A patch of methionines on open β-strands, bordered by charged side chains, poses a mixed chemical problem: a binder has to cover a flexible, oily surface while accommodating the polar groups around it. The site considered here belongs to a Cupin 2 conserved barrel domain protein, and its partner is a helical minibinder of 71 residues. All structures and binding outcomes are predictions, with no measured affinities behind them.

Target sequence: MEHLNRRSALKFGLAATAATPVFSLAAPAEAAAPSYSVTDGMDMGHGRRMVEVGEQESQISAYKSIKIIDVIYQPGASDPDDQPMMDMDMICHIIAGEFKIEKKGIPAYTVKDGGLYSCGKGKSDKATNISNVVGIHRIALLIPA

Starting binder sequence: QNFSWSIMLFLYDYYRYVYEHGVDEDELIDAIERGEPIGPGSDKVLRSFDSLTPAEKQEALDYLRRQRRRQ

Co-folded model of the target and the binder:
Amino acid sequence: MEHLNRRSALKFGLAATAATPVFSLAAPAEAAAPSYSVTDGMDMGHGRRMVEVGEQESQISAYKSIKIIDVIYQPGASDPDDQPMMDMDMICHIIAGEFKIEKKGIPAYTVKDGGLYSCGKGKSDKATNISNVVGIHRIALLIPA
Amino acid sequence: QNFSWSIMLFLYDYYRYVYEHGVDEDELIDAIERGEPIGPGSDKVLRSFDSLTPAEKQEALDYLRRQRRRQ
């Protein structure tokens, strides 16, 4: 650790008796994701449910409103293959589970708990919960003016 | 059921209103189509519907009416 540990180990003046570091982070709160029942929200089909977390009228001129939702995927659940292309921009934060993401034109990739990815208007996107726990996408929907 | 995100958001507002207020869904569907509120809080459902394109509006109404016939 120390190193030495490096990250902070060689910073001159490390560690007074009050031990107030110049910078510190608590461990990420991935385990603090909401606990949903199997009946919460609206059934979207294919082992997925939607819950609205919040909404505001946008303070960003390009968007009429910003809505935060959770989409809850049972283990193994996947978006349907013929899901329509995105009709709004989305910022997707994985707060539980682990997801395989498939988009036309690029190799599939994985986003783990705590990870972030985005879905652009007019693009395809298919997410699959490849973990053995309930997966949650917390999505910021950017609803155009 | 392969709805656009806009339709899914409308359906969410619709079903939440029904759950919270226990309204007659057939009356609510007709009111949505006419653009007329049926009680406190129904204006959010109307605004969500109004944000849909004409094709999306028809798709959503057709779906809701099909669900009603299955009950």

The binder meets the site mainly through its first helix. Each trial mutates the reference, meaning the best binder so far, and is judged against it.

The first trial, Y15Q, replaces a helix 1 tyrosine that only grazes target Met42. Predicted affinity rises, and the variant becomes the reference. Gln15 settles against Met42, although binder Arg16 loses its salt bridge to target Glu52. The slimmer, more flexible side chain may fit this edge of the site better.

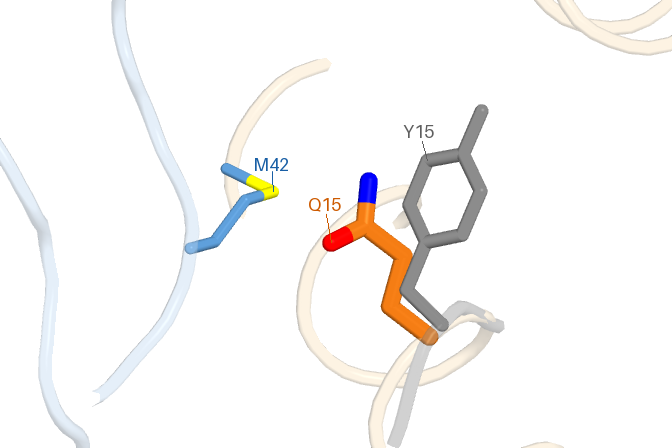
Y15Q is shown beside target Met42, with the old side chain gray, the new one orange and the target's residues blue. Only one of the repeated predictions is pictured each time, with dashes for its possible hydrogen bonds; the text follows the consensus of the predictions, so the two can differ.

L11K alters a helix 1 leucine that rests on target Met42. The mutation is expected to hurt and is dropped. Lysine still reaches Met42, but probably pays for bringing a charge to a nonpolar contact. Elsewhere, binder Asn2 loses its hydrogen bond to target Asp82.

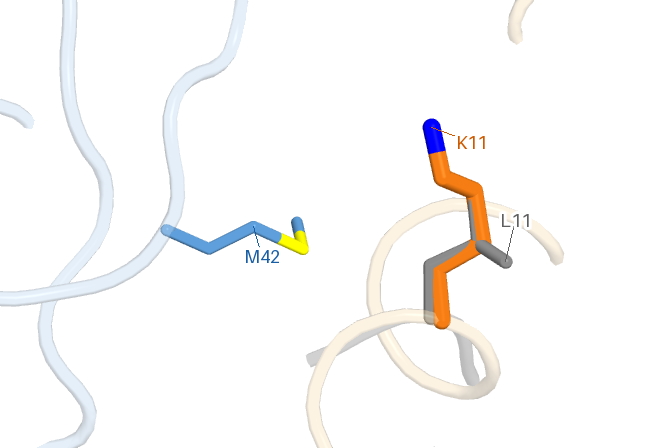
L11K is shown with target Met42.

In M8Y, the residue replaced is a helix 1 methionine lying against target Met44. By the model, this variant is more likely to bind, and it becomes the reference. Tyr8 spans target Met42 and Met44 and hydrogen-bonds to Arg48, while binder Arg16 regains its salt bridge. A ring with a polar tip plausibly suits this boundary between methionines and a charged residue.

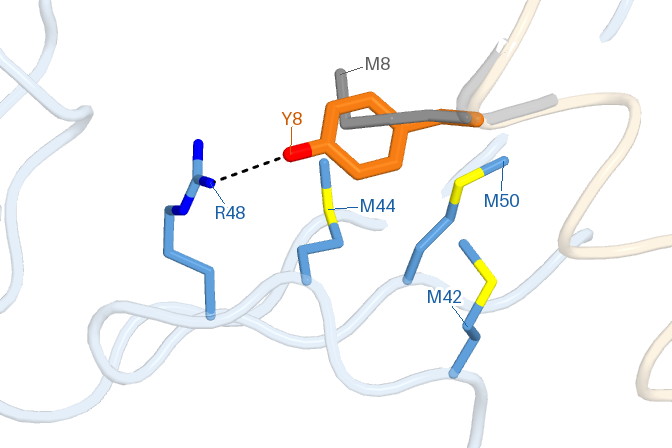
M8Y appears among target Met42, Met44, Arg48 and Met50.

R66E reverses a charge on helix 4, where the arginine has no lasting contact with the target. Predicted affinity is essentially unchanged, so the reference stands. The glutamate finds no partner either, presumably because it lies too far from the site.

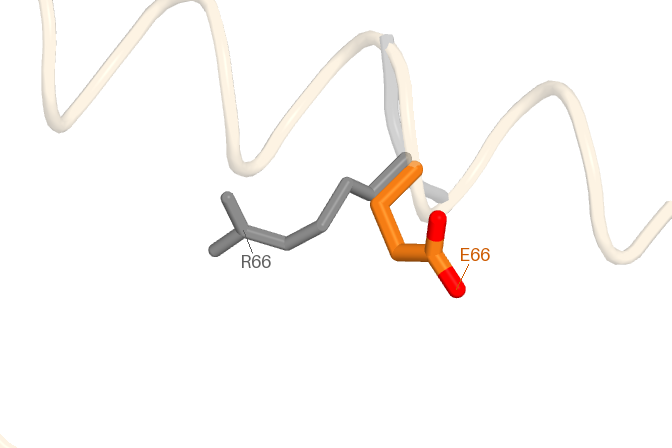
R66E is shown with no target residue near enough to draw.

D13E lengthens a helix 1 aspartate that sits near the like charge of target Glu52. The mutation is expected neither to help nor to hurt, and is not kept. Glu13 forms a salt bridge with target Lys67 but lies close to both Glu52 and Glu55, so attraction and repulsion may cancel.

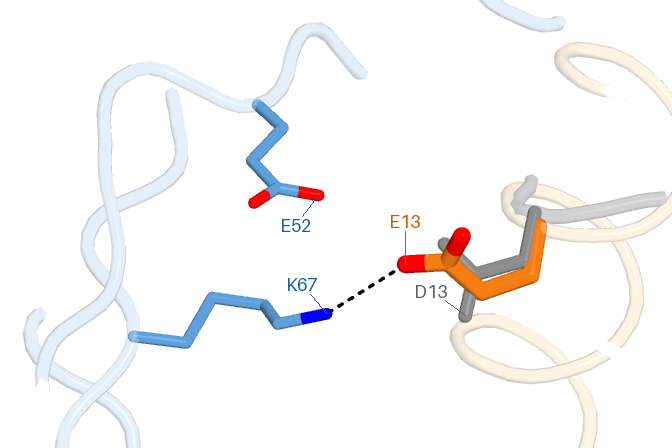
D13E is drawn with target Glu52 and Lys67.

Y12Q replaces a helix 1 tyrosine that lies across target Met42, Met50, Val51 and Glu52 and hydrogen-bonds to the Glu52 backbone. Predicted affinity falls, and the tyrosine stays. Glutamine gains a hydrogen bond to target Lys67 but gives up Val51 and the backbone bond. The new polar contact apparently cannot make up for a broad, anchored ring.

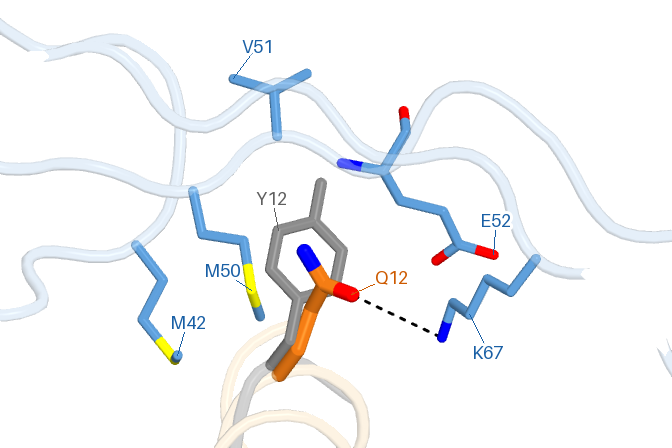
Y12Q is shown with target Met42, Met50, Val51, Glu52 and Lys67.

Y8M/L9I changes neighbours on helix 1: Tyr8 touches target Met42, Met44 and Arg48, and Leu9 touches target Met50, Met88 and Leu141. The pair is expected to hurt and is set aside. Met8 retains only Met44, while Ile9 exchanges Met50 for target Lys67. Undoing the earlier tyrosine gain could explain the result, leaving isoleucine's own effect uncertain.

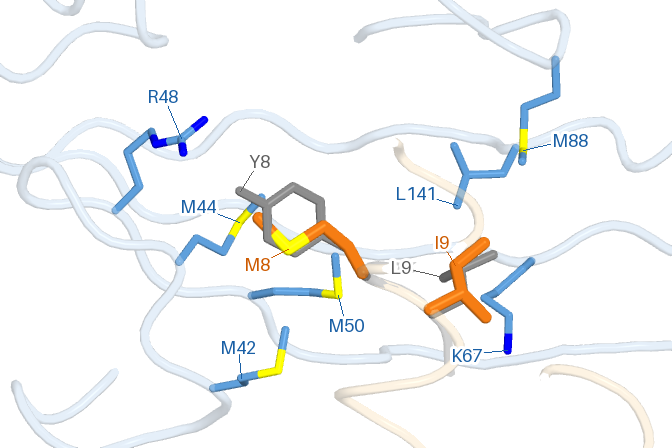
Y8M/L9I appears with target Met42, Met44, Arg48, Met50, Lys67, Met88 and Leu141.

At the binder's N-terminus, Q1D replaces a glutamine that merely brushes target Met44, His46 and Arg48. Predicted affinity holds level, and the reference is retained. Aspartate makes the same marginal contacts, suggesting that this end is too loosely placed to pair with Arg48.

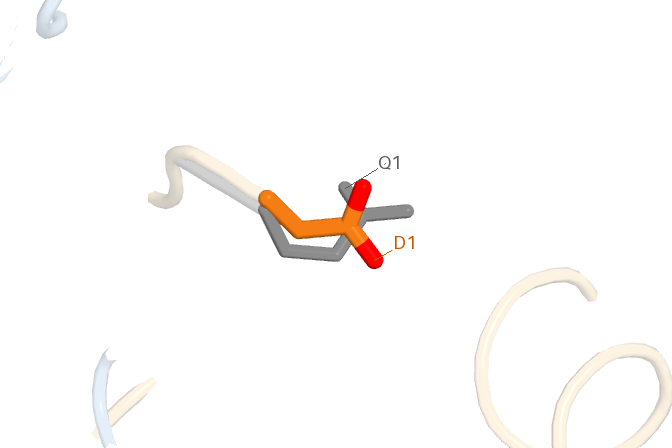
Q1D is shown without target residues, none being close enough to draw.

R16Y exchanges the helix 1 arginine that forms a salt bridge with target Glu52. By the model, the variant is about as likely to bind, and it is not adopted. Tyrosine makes no persistent contact, which suggests that the bridge contributes little, as is common for ion pairs exposed to water.

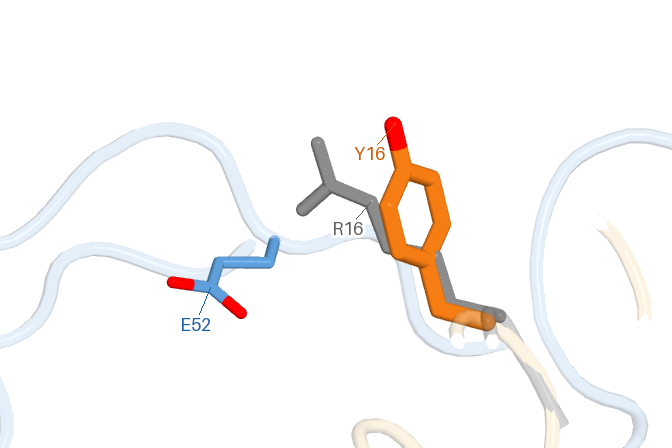
R16Y is drawn beside target Glu52.

Y12R puts arginine in place of the tyrosine that covers target Met42, Met50 and Val51 and bonds to the Glu52 backbone. The model makes this variant less likely to bind, so it is discarded. Arg12 reaches target Gly41 and pairs with the Glu52 charge, but loses Val51 and the backbone bond, and binder Lys44 loses its own bridge to Glu52. As with glutamine, a polar gain seems a poor trade for the ring's fit.

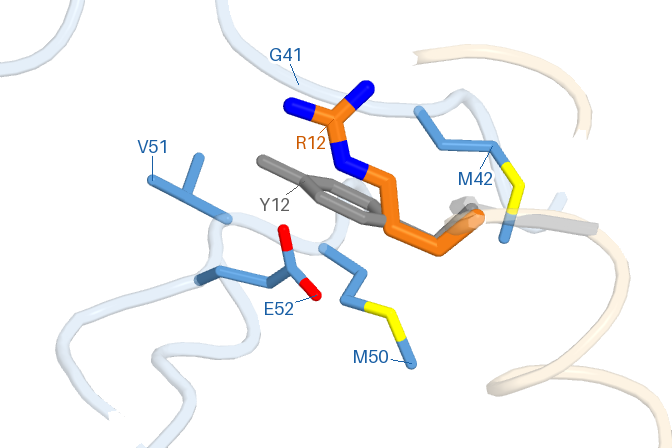
Y12R is shown with target Gly41, Met42, Met50, Val51 and Glu52.

W5I/Y8F alters two aromatic residues on helix 1. Trp5 contacts target Met44, Ile69, Val71, Met86, Met90 and Ile139, while Tyr8 meets target Met42, Met44 and Arg48. Predicted affinity barely moves, and neither mutation is kept. Ile5 shifts to target Met88 and Leu141, and Phe8 loses the Arg48 hydrogen bond but adds target Met50. New nonpolar packing may offset the losses, though the contacts do not fully explain why removing tryptophan is tolerated.

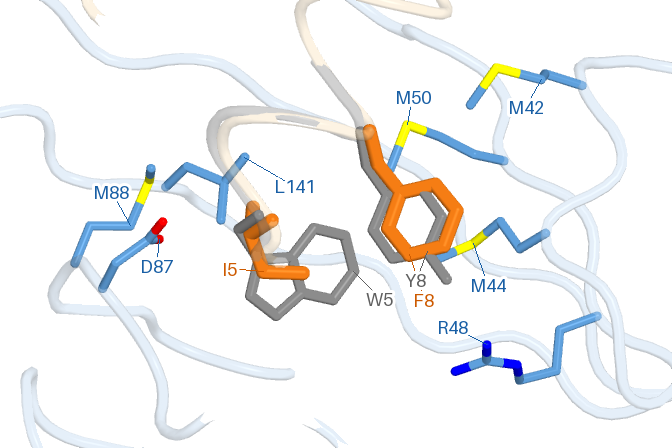
W5I/Y8F appears with target Met42, Met44, Arg48, Met50, Asp87, Met88 and Leu141.

R16L/E56A removes two binder charges: Arg16, paired with target Glu52, and Glu56 on helix 4, close to target Asp87. No net effect on binding is expected, and the reference remains. Neither new side chain holds a target contact, although binder Trp5 gains a backbone hydrogen bond to Asp87. Both effects may be small, or relieved repulsion may balance lost attraction.

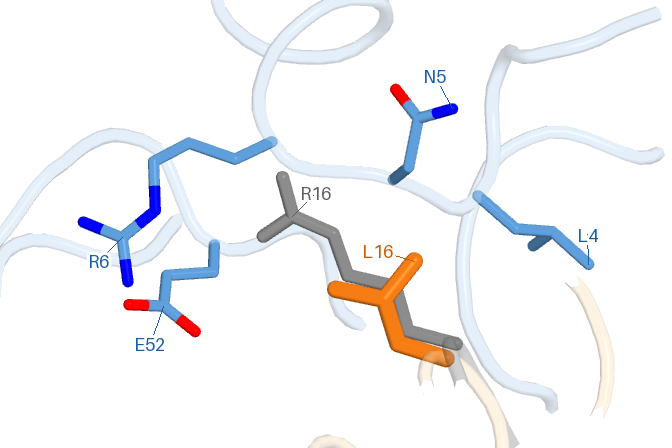
R16L is shown with target Leu4, Asn5, Arg6 and Glu52.

L9Y enlarges the helix 1 leucine that sits against target Met50, Met88 and Leu141. Predicted affinity falls, so leucine is retained. Tyr9 adds target Lys67, Ile69 and a hydrogen bond to Glu52, but leaves Met88. Its longer, polar-tipped side chain may fit this nonpolar spot less well despite reaching further.

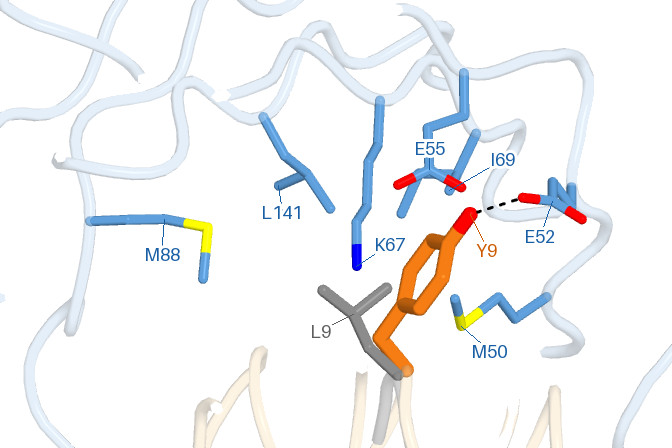
L9Y is drawn among target Met50, Glu52, Glu55, Lys67, Ile69, Met88 and Leu141.

Y19E/E56Q changes a helix 1 tyrosine with no stable target contact, together with the helix 4 glutamate near target Asp87. The pair is expected to help and is carried forward. Glu19 remains out of contact, whereas Gln56 hydrogen-bonds to Asp87. The backbone of binder Trp5 also bonds to Asp87, and binder Gln15 to the backbone of target Gly41. Turning a repulsion into a hydrogen bond is a plausible cause, but neither mutation is tested alone.

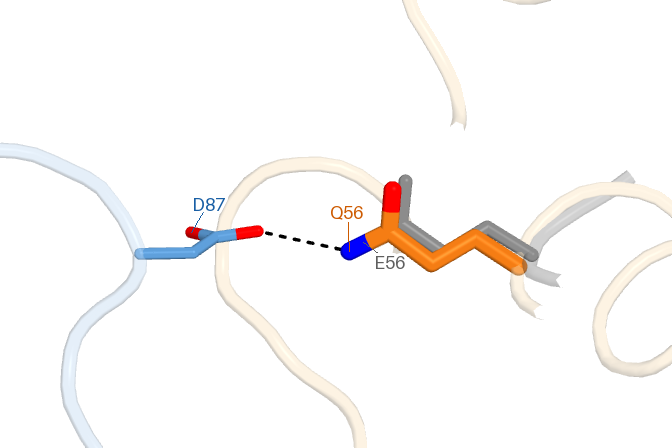
E56Q is shown beside target Asp87.

R66E is then applied to this reference, in which the helix 4 arginine still has no regular partner on the target. Predicted affinity stays about the same, and the mutation is left out. Glu66 likewise stays clear, consistent with a position outside the interface.

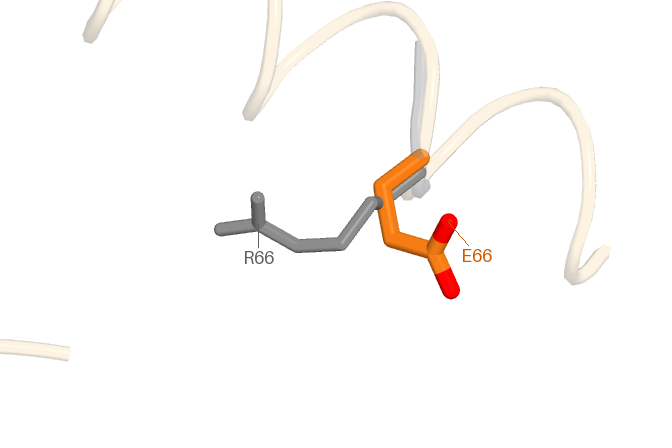
R66E appears with no target residue within drawing range.

Y12K/K44I replaces both the tyrosine lying over target Met42, Met50, Val51 and Glu52 and the helix 3 lysine that pairs with Glu52. Predicted affinity falls sharply, and the variant is rejected. The model cannot place this binder reliably, so no new contacts can be described. The earlier substitutions at position 12 implicate the loss of tyrosine, but K44I may add to the damage.

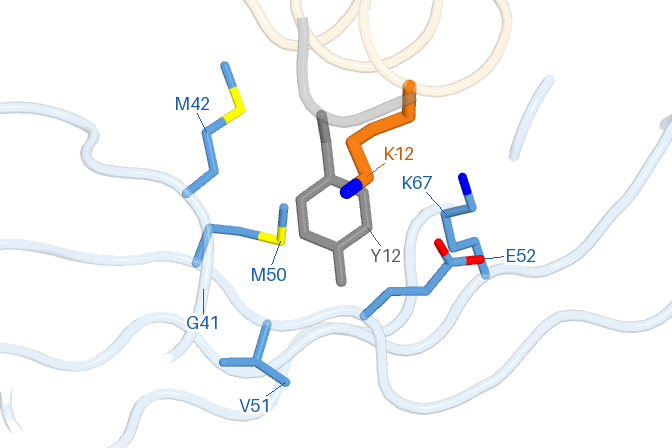
Y12K is shown with target Gly41, Met42, Met50, Val51, Glu52 and Lys67.

Q15W replaces the helix 1 glutamine that touches target Met42 and hydrogen-bonds to the Gly41 backbone. By the model, binding is about equally likely, and glutamine stays. Trp15 lies against both residues without the hydrogen bond, while binder Tyr8 loses Met42. Added surface may roughly compensate for what is lost.

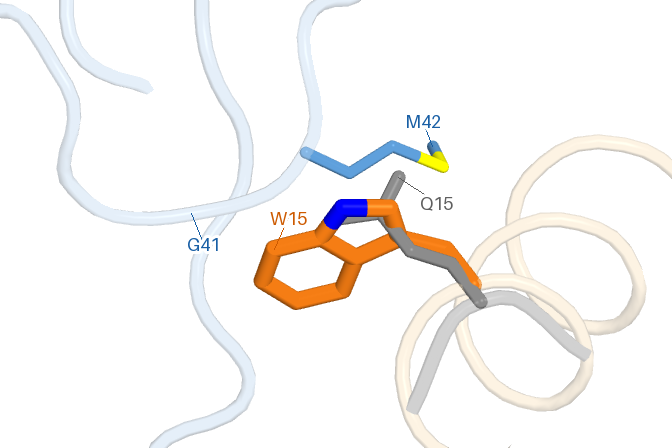
Q15W is drawn with target Gly41 and Met42.

The best design overall carries M8Y/Y15Q/Y19E/E56Q. Its predicted affinity is far above that of the start, and its interface is modelled with confidence.

Final binder sequence: QNFSWSIYLFLYDYQRYVEEHGVDEDELIDAIERGEPIGPGSDKVLRSFDSLTPAQKQEALDYLRRQRRRQ

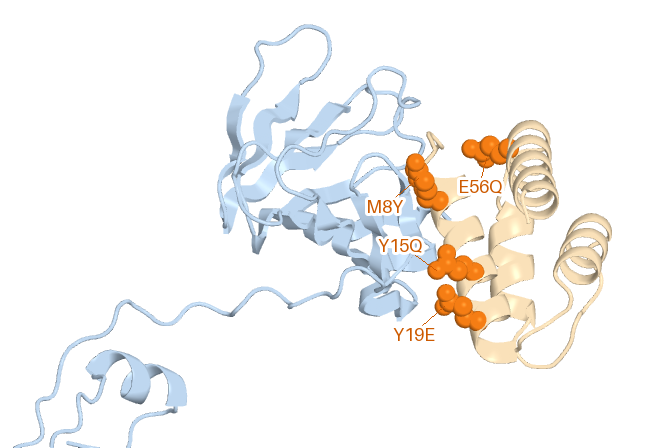
The final complex shows the target in pale blue and the binder in pale orange, with side chains that differ from the start as orange spheres.

For this target, the predictions favor a helix that lays aromatic and aliphatic side chains across the methionines. Binder Tyr12 has the strongest support, combining broad packing with a hydrogen bond to the target backbone, and every variant lacking it fares worse. Position 8 favors tyrosine over methionine, and leucine suits positions 9 and 11. Binder Trp5 covers much nonpolar surface, although isoleucine is tolerated there alongside Phe8.

Around that core, the predictions favor neutral hydrogen-bonding groups: glutamine at binder position 15, where tryptophan does about as well, and probably glutamine at 56, which joins binder Ser4 and Ser6 around target Asp87. The mutations tried at binder positions 1, 13, 16 and 66 offer little. What they advise against is lysine at 11, tyrosine at 9, and trading the ring at 12 for a flexible polar or charged side chain, even one that gains a hydrogen bond or salt bridge.